The target is a C4-type zinc ribbon domain-containing protein from Nitrospirota.

Target sequence: MNEQLQLLIDLQKLDTLILSSRMRIDAIPAALSSHEAPLRNAEAAFESQRQTYAALEKRKKDKESEIEELREKAKKLKQRTSEIKNNKEYQAHLKEIEKIERDLKTADDALFSLMESLEESSRLLTEETARIAEERVKVEAVRKDLEREVLQREQELKGHKEQRKKLVSRIEGDLYTLYMNIMKASRGLAVVEAKNEVCQGCNLHIPPQMFVEIKANNEIVECPQCRRILYYVKPEAEAPDTTGTVGE

Starting minibinder sequence: DTIESLIEQIEDAIETLAQLEERLERLRKNGSSPQEIRRVKRLRQAVEDRLKAAIKQLREAEQ

A model of the two together, with the target as the first chain:
Amino acid sequence: MNEQLQLLIDLQKLDTLILSSRMRIDAIPAALSSHEAPLRNAEAAFESQRQTYAALEKRKKDKESEIEELREKAKKLKQRTSEIKNNKEYQAHLKEIEKIERDLKTADDALFSLMESLEESSRLLTEETARIAEERVKVEAVRKDLEREVLQREQELKGHKEQRKKLVSRIEGDLYTLYMNIMKASRGLAVVEAKNEVCQGCNLHIPPQMFVEIKANNEIVECPQCRRILYYVKPEAEAPDTTGTVGE
Amino acid sequence: DTIESLIEQIEDAIETLAQLEERLERLRKNGSSPQEIRRVKRLRQAVEDRLKAAIKQLREAEQ
């Protein structure tokens, strides 16, 4: 195995680990935000219901004021009933009493409906408060786990980046430049195995004569299709068979 | 006598309605159960129906 080729193989393995860890760290904020959505939705539902409750309470207060005014008018009107001696005035007075009683009944029925609506709204607010508490527990558990993962992966990245500096110092400058150009072009996979005359990076066939050169692992050979650096790994199944019967 | 009896019925109904309105006010302010409020509202309706009937009879008796 060419020493420079082996260093590039080792660098690719290390860069695969670095890229995987960076991709996971970069994805964690979105993962956390996704887990936070049910809590945000529960909080929005609570706030909407709280505004409904406040509106109903204002309507109840307004209706209570209306009823108090009507009750005072009705009290004064009813107190005058025994003072009226004229039949026409008495009939007109009774008509006024009938009207104020209808108005009181209508207002009281509306107030009763508002009180029922307030009771239902209060029950819903209680349920939504419990839902928020439940969702907060879930989000906090996820947040702690993800924060721990970020710290762990950042520590691993720091160690891998120090290893990378050591590897790169041993790689010839021209080869490192070639490696980095392929890394950019191939989205992070520059050094791949050639297996069964197939480039494991692009899955296209390698010319048989070129595959013989790759199997020697003596020179830096690029895939003619994707330009990736190729190496060969001797299969374990080709090890000598001690019995000789199925050593194929 | 018939007229005077109807006037007494009307005035009794008016007084009873005033008492029931006061009772409903107390029940609302005290946060009483919906069942209790509905019961008193039913009593008010019955007295109001009696008042309407007595007023109608008084009008007919004076024609």
């Amino acid at each position: 195995m060419n020493e420079q080729l082996q260093l590039l193989i080792d660098l690719q393995k290390l860069d695969t680990l670095i890229l995987s860890s960076r991709m996971r760290i970069d994805a964690i904020p979105a993962a956390l935000s996704s887990h936070e959505a049910p809590l945000r939705n529960a909080e929005a539902a609570f706030e909407s219901q709280r505004q409904t409750y406040a509106a109903l309470e204002k309507r109840k207060k307004d209706k209570e004021s209306e009823i108090e005014e009507l009750r005072e008018k009705a009290k004064k009107l009813k107190q005058r009933t025994s003072e009226i001696k004229n039949n026409k005035e008495y009939q007109a007075h009774l008509k006024e009493i009938e009207k104020i009683e209808r108005d009181l009944k209508t207002a009281d029925d509306a107030l009763f409906s508002l009180m029922e609506s307030l009771e239902e709204s209060s029950r819903l607010l209680t349920e939504e408060t419990a839902r928020i508490a439940e969702e907060r527990v879930k989000v906090e558990a996820v947040r702690k786990d993800l924060e721990r993962e970020v710290l762990q992966r950042e520590q691993e990245l720091k160690g891998h980046k120090e290893q990378r500096k050591k590897l790169v110092s041993r790689i010839e400058g021209d080869l490192y430049t070639l490696y980095m150009n392929i890394m950019k072009a191939s989205r992070g996979l520059a050094v791949v195995e050639a297996k069964n005359e197939v480039c494991q990076g692009c899955n296209l066939h390698i010319p048989p004569q070129m595959f013989v050169e790759i199997k020697a692992n003596n020179e830096i050979v690029e895939c003619p299709q994707c330009r990736r650096i190729l190496y060969y790994v001797k299969p374990e199944a080709e090890a000598p068979d001690t019995t000789g019967t199925v050593g194929e | 006598d018939t007229i005077e009896s109807l006037i007494e019925q009307i005035e009794d109904a008016i007084e009873t309605l005033a008492q029931l309105e006061e009772r409903l006010e107390r029940l609302r302010k005290n946060g009483s159960s919906p069942q209790e409020i509905r019961r008193v509202k039913r009593l008010r309706q019955a007295v109001e129906d009696r008042l309407k009937a007595a007023i109608k009879q008084l009008r007919e008796a004076e024609q």

All structures and effects on binding described here are predicted by computation, and none has been measured.

Adding R44→H to the starting binder should make binding much tighter. On the binder's second helix, R44 lies against target K105 and D108 and forms salt bridges with D108 and D109, whereas H44 hydrogen-bonds to target E101. The binder shifts, its P34 and I37 leaving target F112 and its K41 parting from target D109, so the contacts alone do not explain so large a gain. This variant becomes the working design.

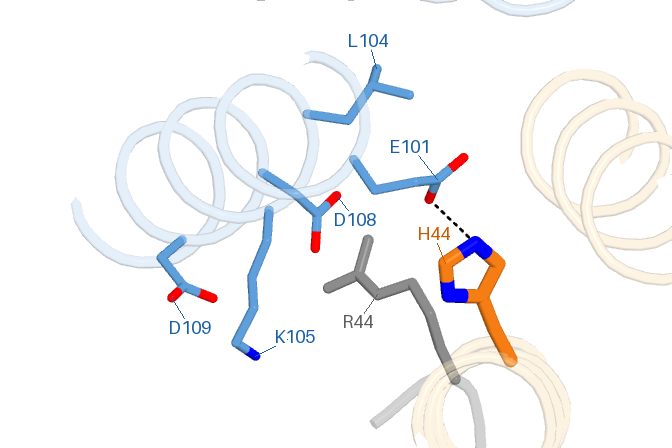
R44→H with target E101, L104, K105, D108 and D109, showing the old side chain in gray, the new one in orange and target residues in blue. Here and below, any dashes link polar atoms that lie close in one sampled model; only those that persist from model to model count as bonds in the text.

Bearing the E11→F substitution, the binder is predicted to bind much less strongly. E11, on the first helix, rests against target T81 and hydrogen-bonds to Y90. With phenylalanine, which cannot make that bond, the binder has no reliable placement. E11 is retained.

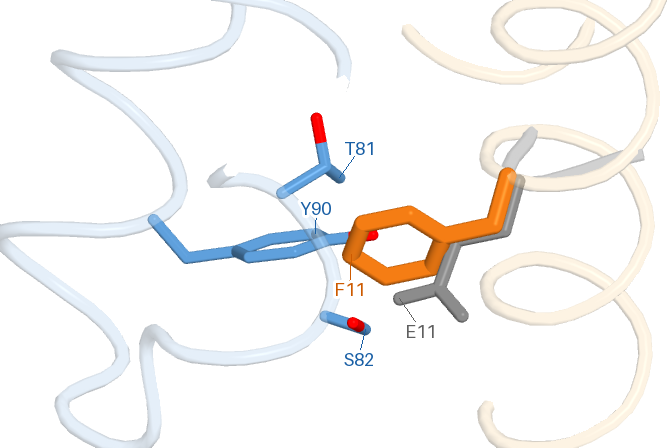
E11→F, overlaid on the earlier pose, with target T81, S82 and Y90.

According to the prediction, Q45→R with E62→N makes the binder worse at holding the target. On the second helix, Q45 only grazes target K105, and arginine puts a like charge beside it. N62 trades a hydrogen bond to target Q91 for marginal contact with N87 and Q91. Either change could be responsible, and neither is kept.

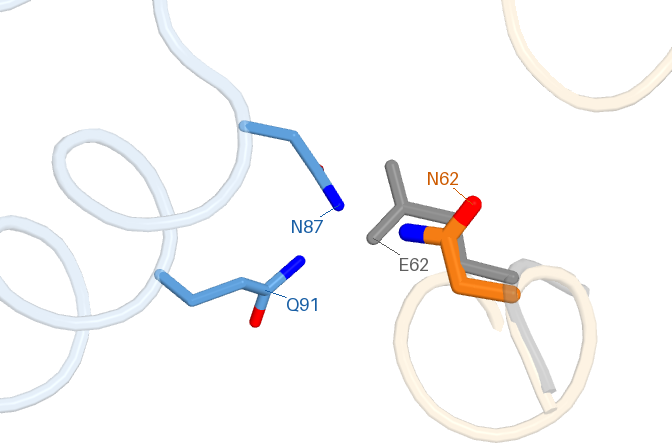
E62→N with target N87 and Q91.

Introduced together, E21→D and E25→W give a predicted affinity that is severely compromised. On the first helix, D21 keeps the salt bridge to target K78 and stays near the like-charged target E101. W25 contacts target E68 and R71 and hydrogen-bonds to E68, but forfeits the R71 salt bridge. The binder shifts, its Q45 gaining a hydrogen bond to target K105. The lost charge pair or aspartate's shorter reach may be to blame, and both substitutions are dropped.

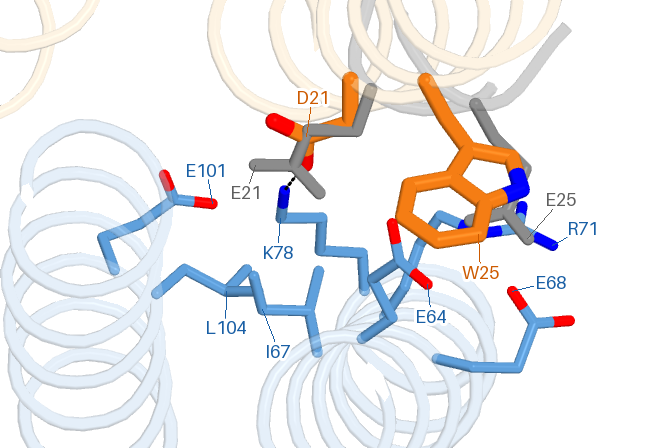
E21→D and E25→W with target residues including E68, R71, K78 and E101.

Modelled binding by the variant carrying I14→D and L51→R resembles that of the working design. I14 nestles against target K78, T81 and I97, and L51 brushes I97, but neither charged replacement holds a contact. The binder moves, bringing its D12 near target E57, its Q19 into a hydrogen bond with target E64 and its L20 onto target F112. This rearrangement may offset the lost packing. The working design stands.

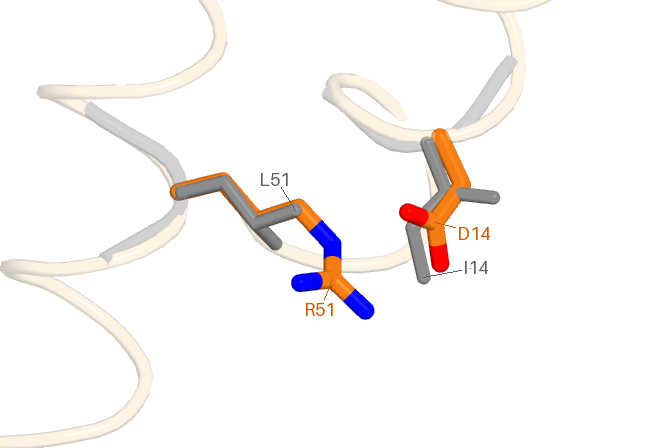
I14→D and L51→R, with the earlier binder overlaid on the new pose.

Against the working design, the H44→N variant loses heavily on predicted affinity. The hydrogen bond to target E101 disappears and asparagine finds no stable partner, although binder Q45 gains a bond to target K105. Since histidine also outperforms arginine, its ring probably offers a reach and geometry suited to E101. H44 stays.

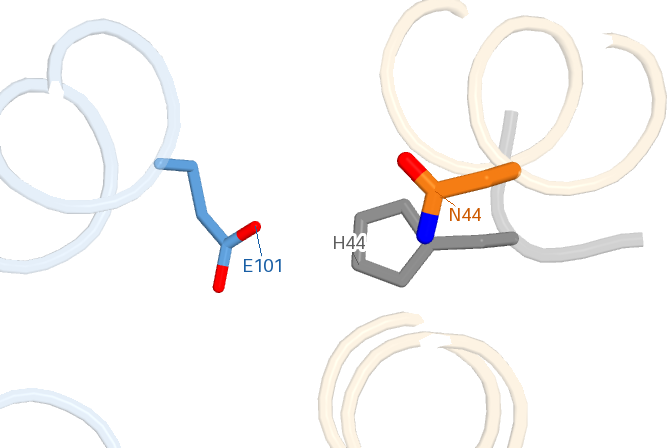
H44→N with target E101.

Adding L17→E and E62→A should make binding much weaker. Binder L17 lightly touches target K78 and E101, and binder E62 hydrogen-bonds to target Q91. The variant cannot be placed with confidence, so repulsion between the new glutamate and target E101 is only one possible cause. Neither substitution is adopted.

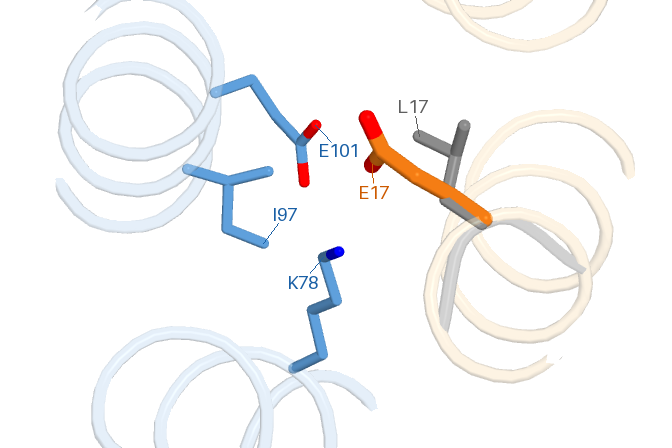
L17→E, overlaid on the earlier pose, with target K78, I97 and E101.

Bearing L58→E and R59→Y, the binder is expected to bind less strongly. The end of the second helix gives up both leucine's packing against target Y90 and arginine's salt bridge to target E98. In the shifted pose, binder L20, R26 and R39 meet target F112, D108 and E116, respectively, apparently without making up the loss. The pair is discarded.

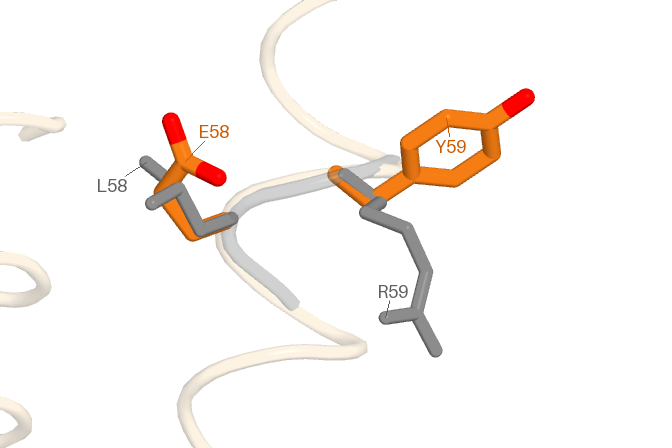
L58→E and R59→Y, with the earlier binder overlaid on the new pose.

According to the prediction, E21→Y makes the binder far worse at holding the target. No dependable pose emerges. Although E21 sits near the like-charged target E101, it forms a salt bridge with target K78, which a bulky, neutral tyrosine presumably cannot replace. E21 is retained.

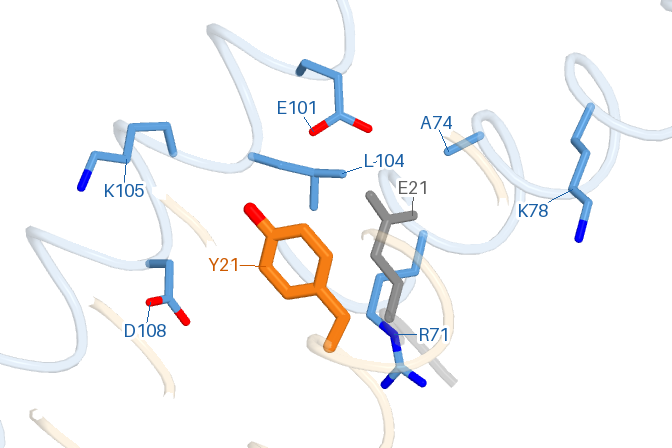
E21→Y with target residues including R71, K78 and E101.

Introduced into the binder, E25→V gives a computed affinity that is compromised. Glutamate lies along target R71 and pairs with its charge, while valine scarcely reaches it. Binder R38 gains contact with target F112, and binder K41 with target D109, but the R71 interaction appears to matter more, even with the acidic target E68 nearby. E25 stays.

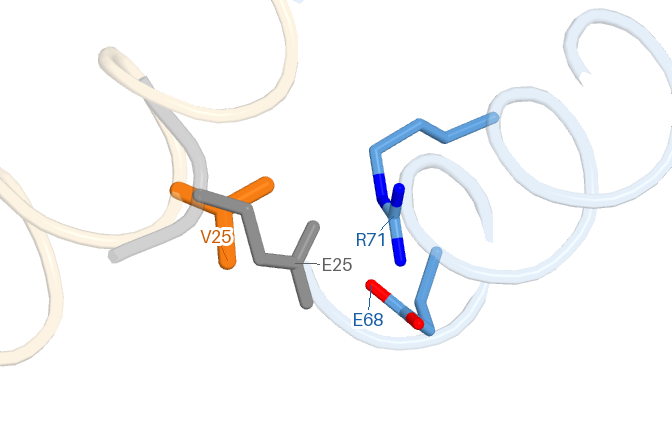
E25→V with target E68 and R71.

Predicted binding by the variant with I14→V and A18→I trails far behind that of the working design. Valine shortens the side chain that meets target K78, T81 and I97, while isoleucine adds bulk where alanine just reaches K78. Either could disturb the fit of the first helix, but there is no reliable pose to show how. Both are set aside.

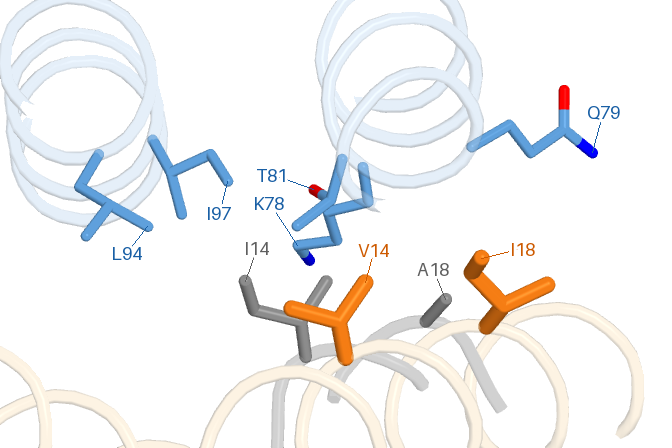
I14→V and A18→I with target K78, Q79, T81, L94 and I97.

Against the working design, the variant combining A18→D and P34→L wins on predicted affinity. D18 only skims target K75 and K78. Near the start of the second helix, where proline has no lasting contact, L34 settles against target F112, M115, E116 and E119. Binder I37 and R38 also close onto target F112, and binder R28 onto target M115. This larger nonpolar patch plausibly explains the gain, though neither substitution is tested alone. Both enter the working design.

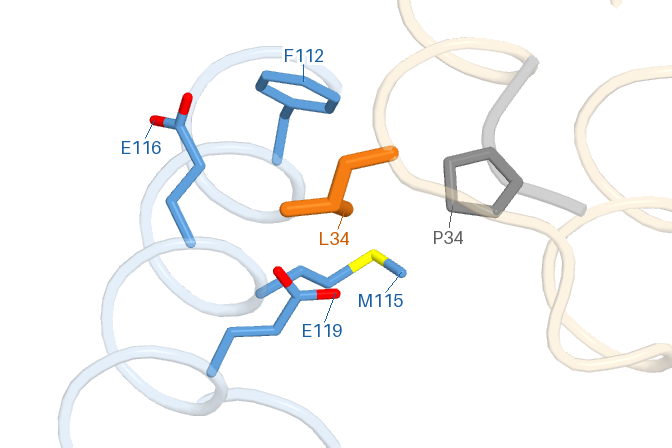
P34→L with target F112, M115, E116 and E119.

Adding Q45→D should leave binding about the same. In the new working design, Q45 leans on target K105 and hydrogen-bonds to it. Aspartate makes a salt bridge instead, while binder R28 loses contact with target M115. The exchange seems roughly even, and Q45 is kept.

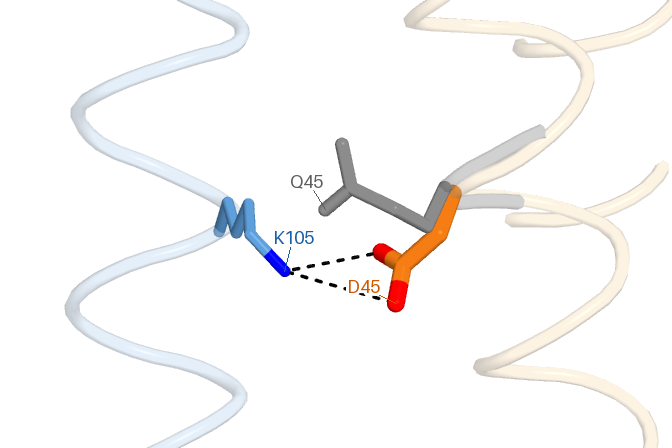
Q45→D with target K105.

Bearing E48→A, the binder is predicted to bind with essentially unchanged strength. E48, on the second helix, makes only glancing contact with target E101, R102 and K105, so little is likely lost when alanine withdraws from them. The substitution is not carried forward.

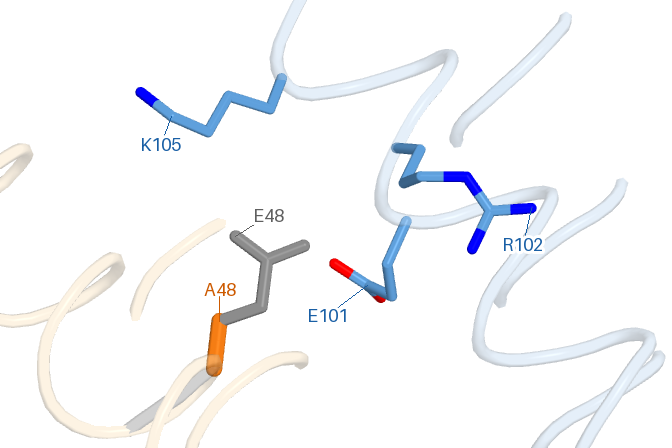
E48→A with target E101, R102 and K105.

According to the prediction, E11→M with D18→H makes the binder far worse at holding the target. The variant has no trustworthy pose. As with phenylalanine, replacing E11 removes the carboxylate that bonds to target Y90, but losing the negative charge near target K75 and K78 may also contribute. Both substitutions are rejected.

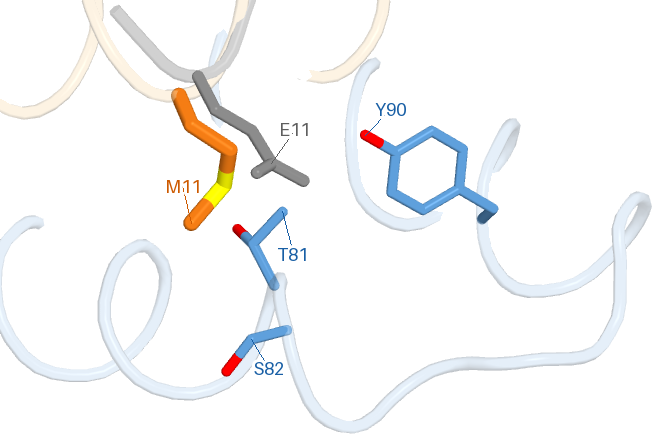
E11→M with target T81, S82 and Y90.

Introduced together, R26→Q and E62→M give a modelled affinity that is roughly conserved. Neither side chain at binder position 26 engages the target steadily. M62 lies against target N87 and Q91, which may compensate for the lost hydrogen bond to Q91. The working design is unchanged.

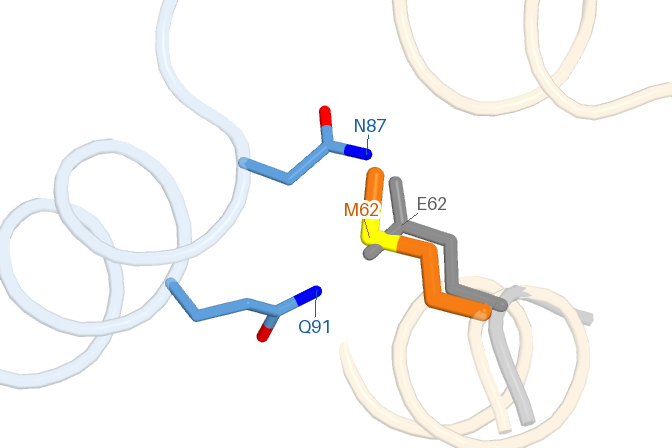
E62→M with target N87 and Q91.

The best design overall carries A18→D, P34→L and R44→H. Its interface is modelled with confidence, and it is predicted to bind far better than the starting design.

Final sequence: DTIESLIEQIEDAIETLDQLEERLERLRKNGSSLQEIRRVKRLHQAVEDRLKAAIKQLREAEQ

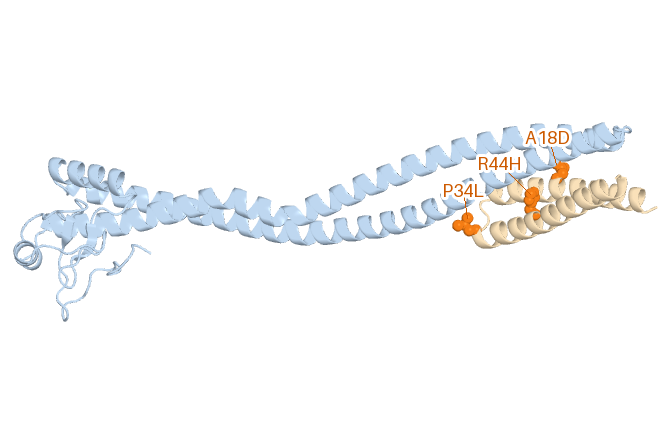
The final complex, with the target in pale blue, the binder in pale orange and the side chains of binder D18, L34 and H44 as orange spheres.

The predictions favor a binder that covers the nonpolar patches along this helical site and places specific polar partners beside them. At one end, binder I7 and L58 meet target Y90, while binder I10, I14 and I55 cover the region of target L94 and I97. At the other, leucine at binder position 34, introduced alongside D18, joins binder R28, I37 and R38 around target F112 and M115.

Single substitutions give the clearest support to histidine at binder position 44, facing target E101, and to glutamates at binder positions 11, 21 and 25, facing target Y90, K78 and R71, respectively. The binder's basic R28, R38 and K41 complement the target's acidic stretch of D108, D109 and E116, although their contributions are untested. Binder positions 45, 48 and 62 appear more permissive, accepting aspartate, alanine and methionine, respectively.

The predictions disfavor replacing the three key glutamates with aromatic or nonpolar residues, or H44 with arginine or asparagine. Paired substitutions suggest, less firmly, avoiding acids at binder positions 17 and 58 and a positive charge beside target K105. New contacts elsewhere do not by themselves signal tighter predicted binding, particularly when one of the favored polar pairings is lost.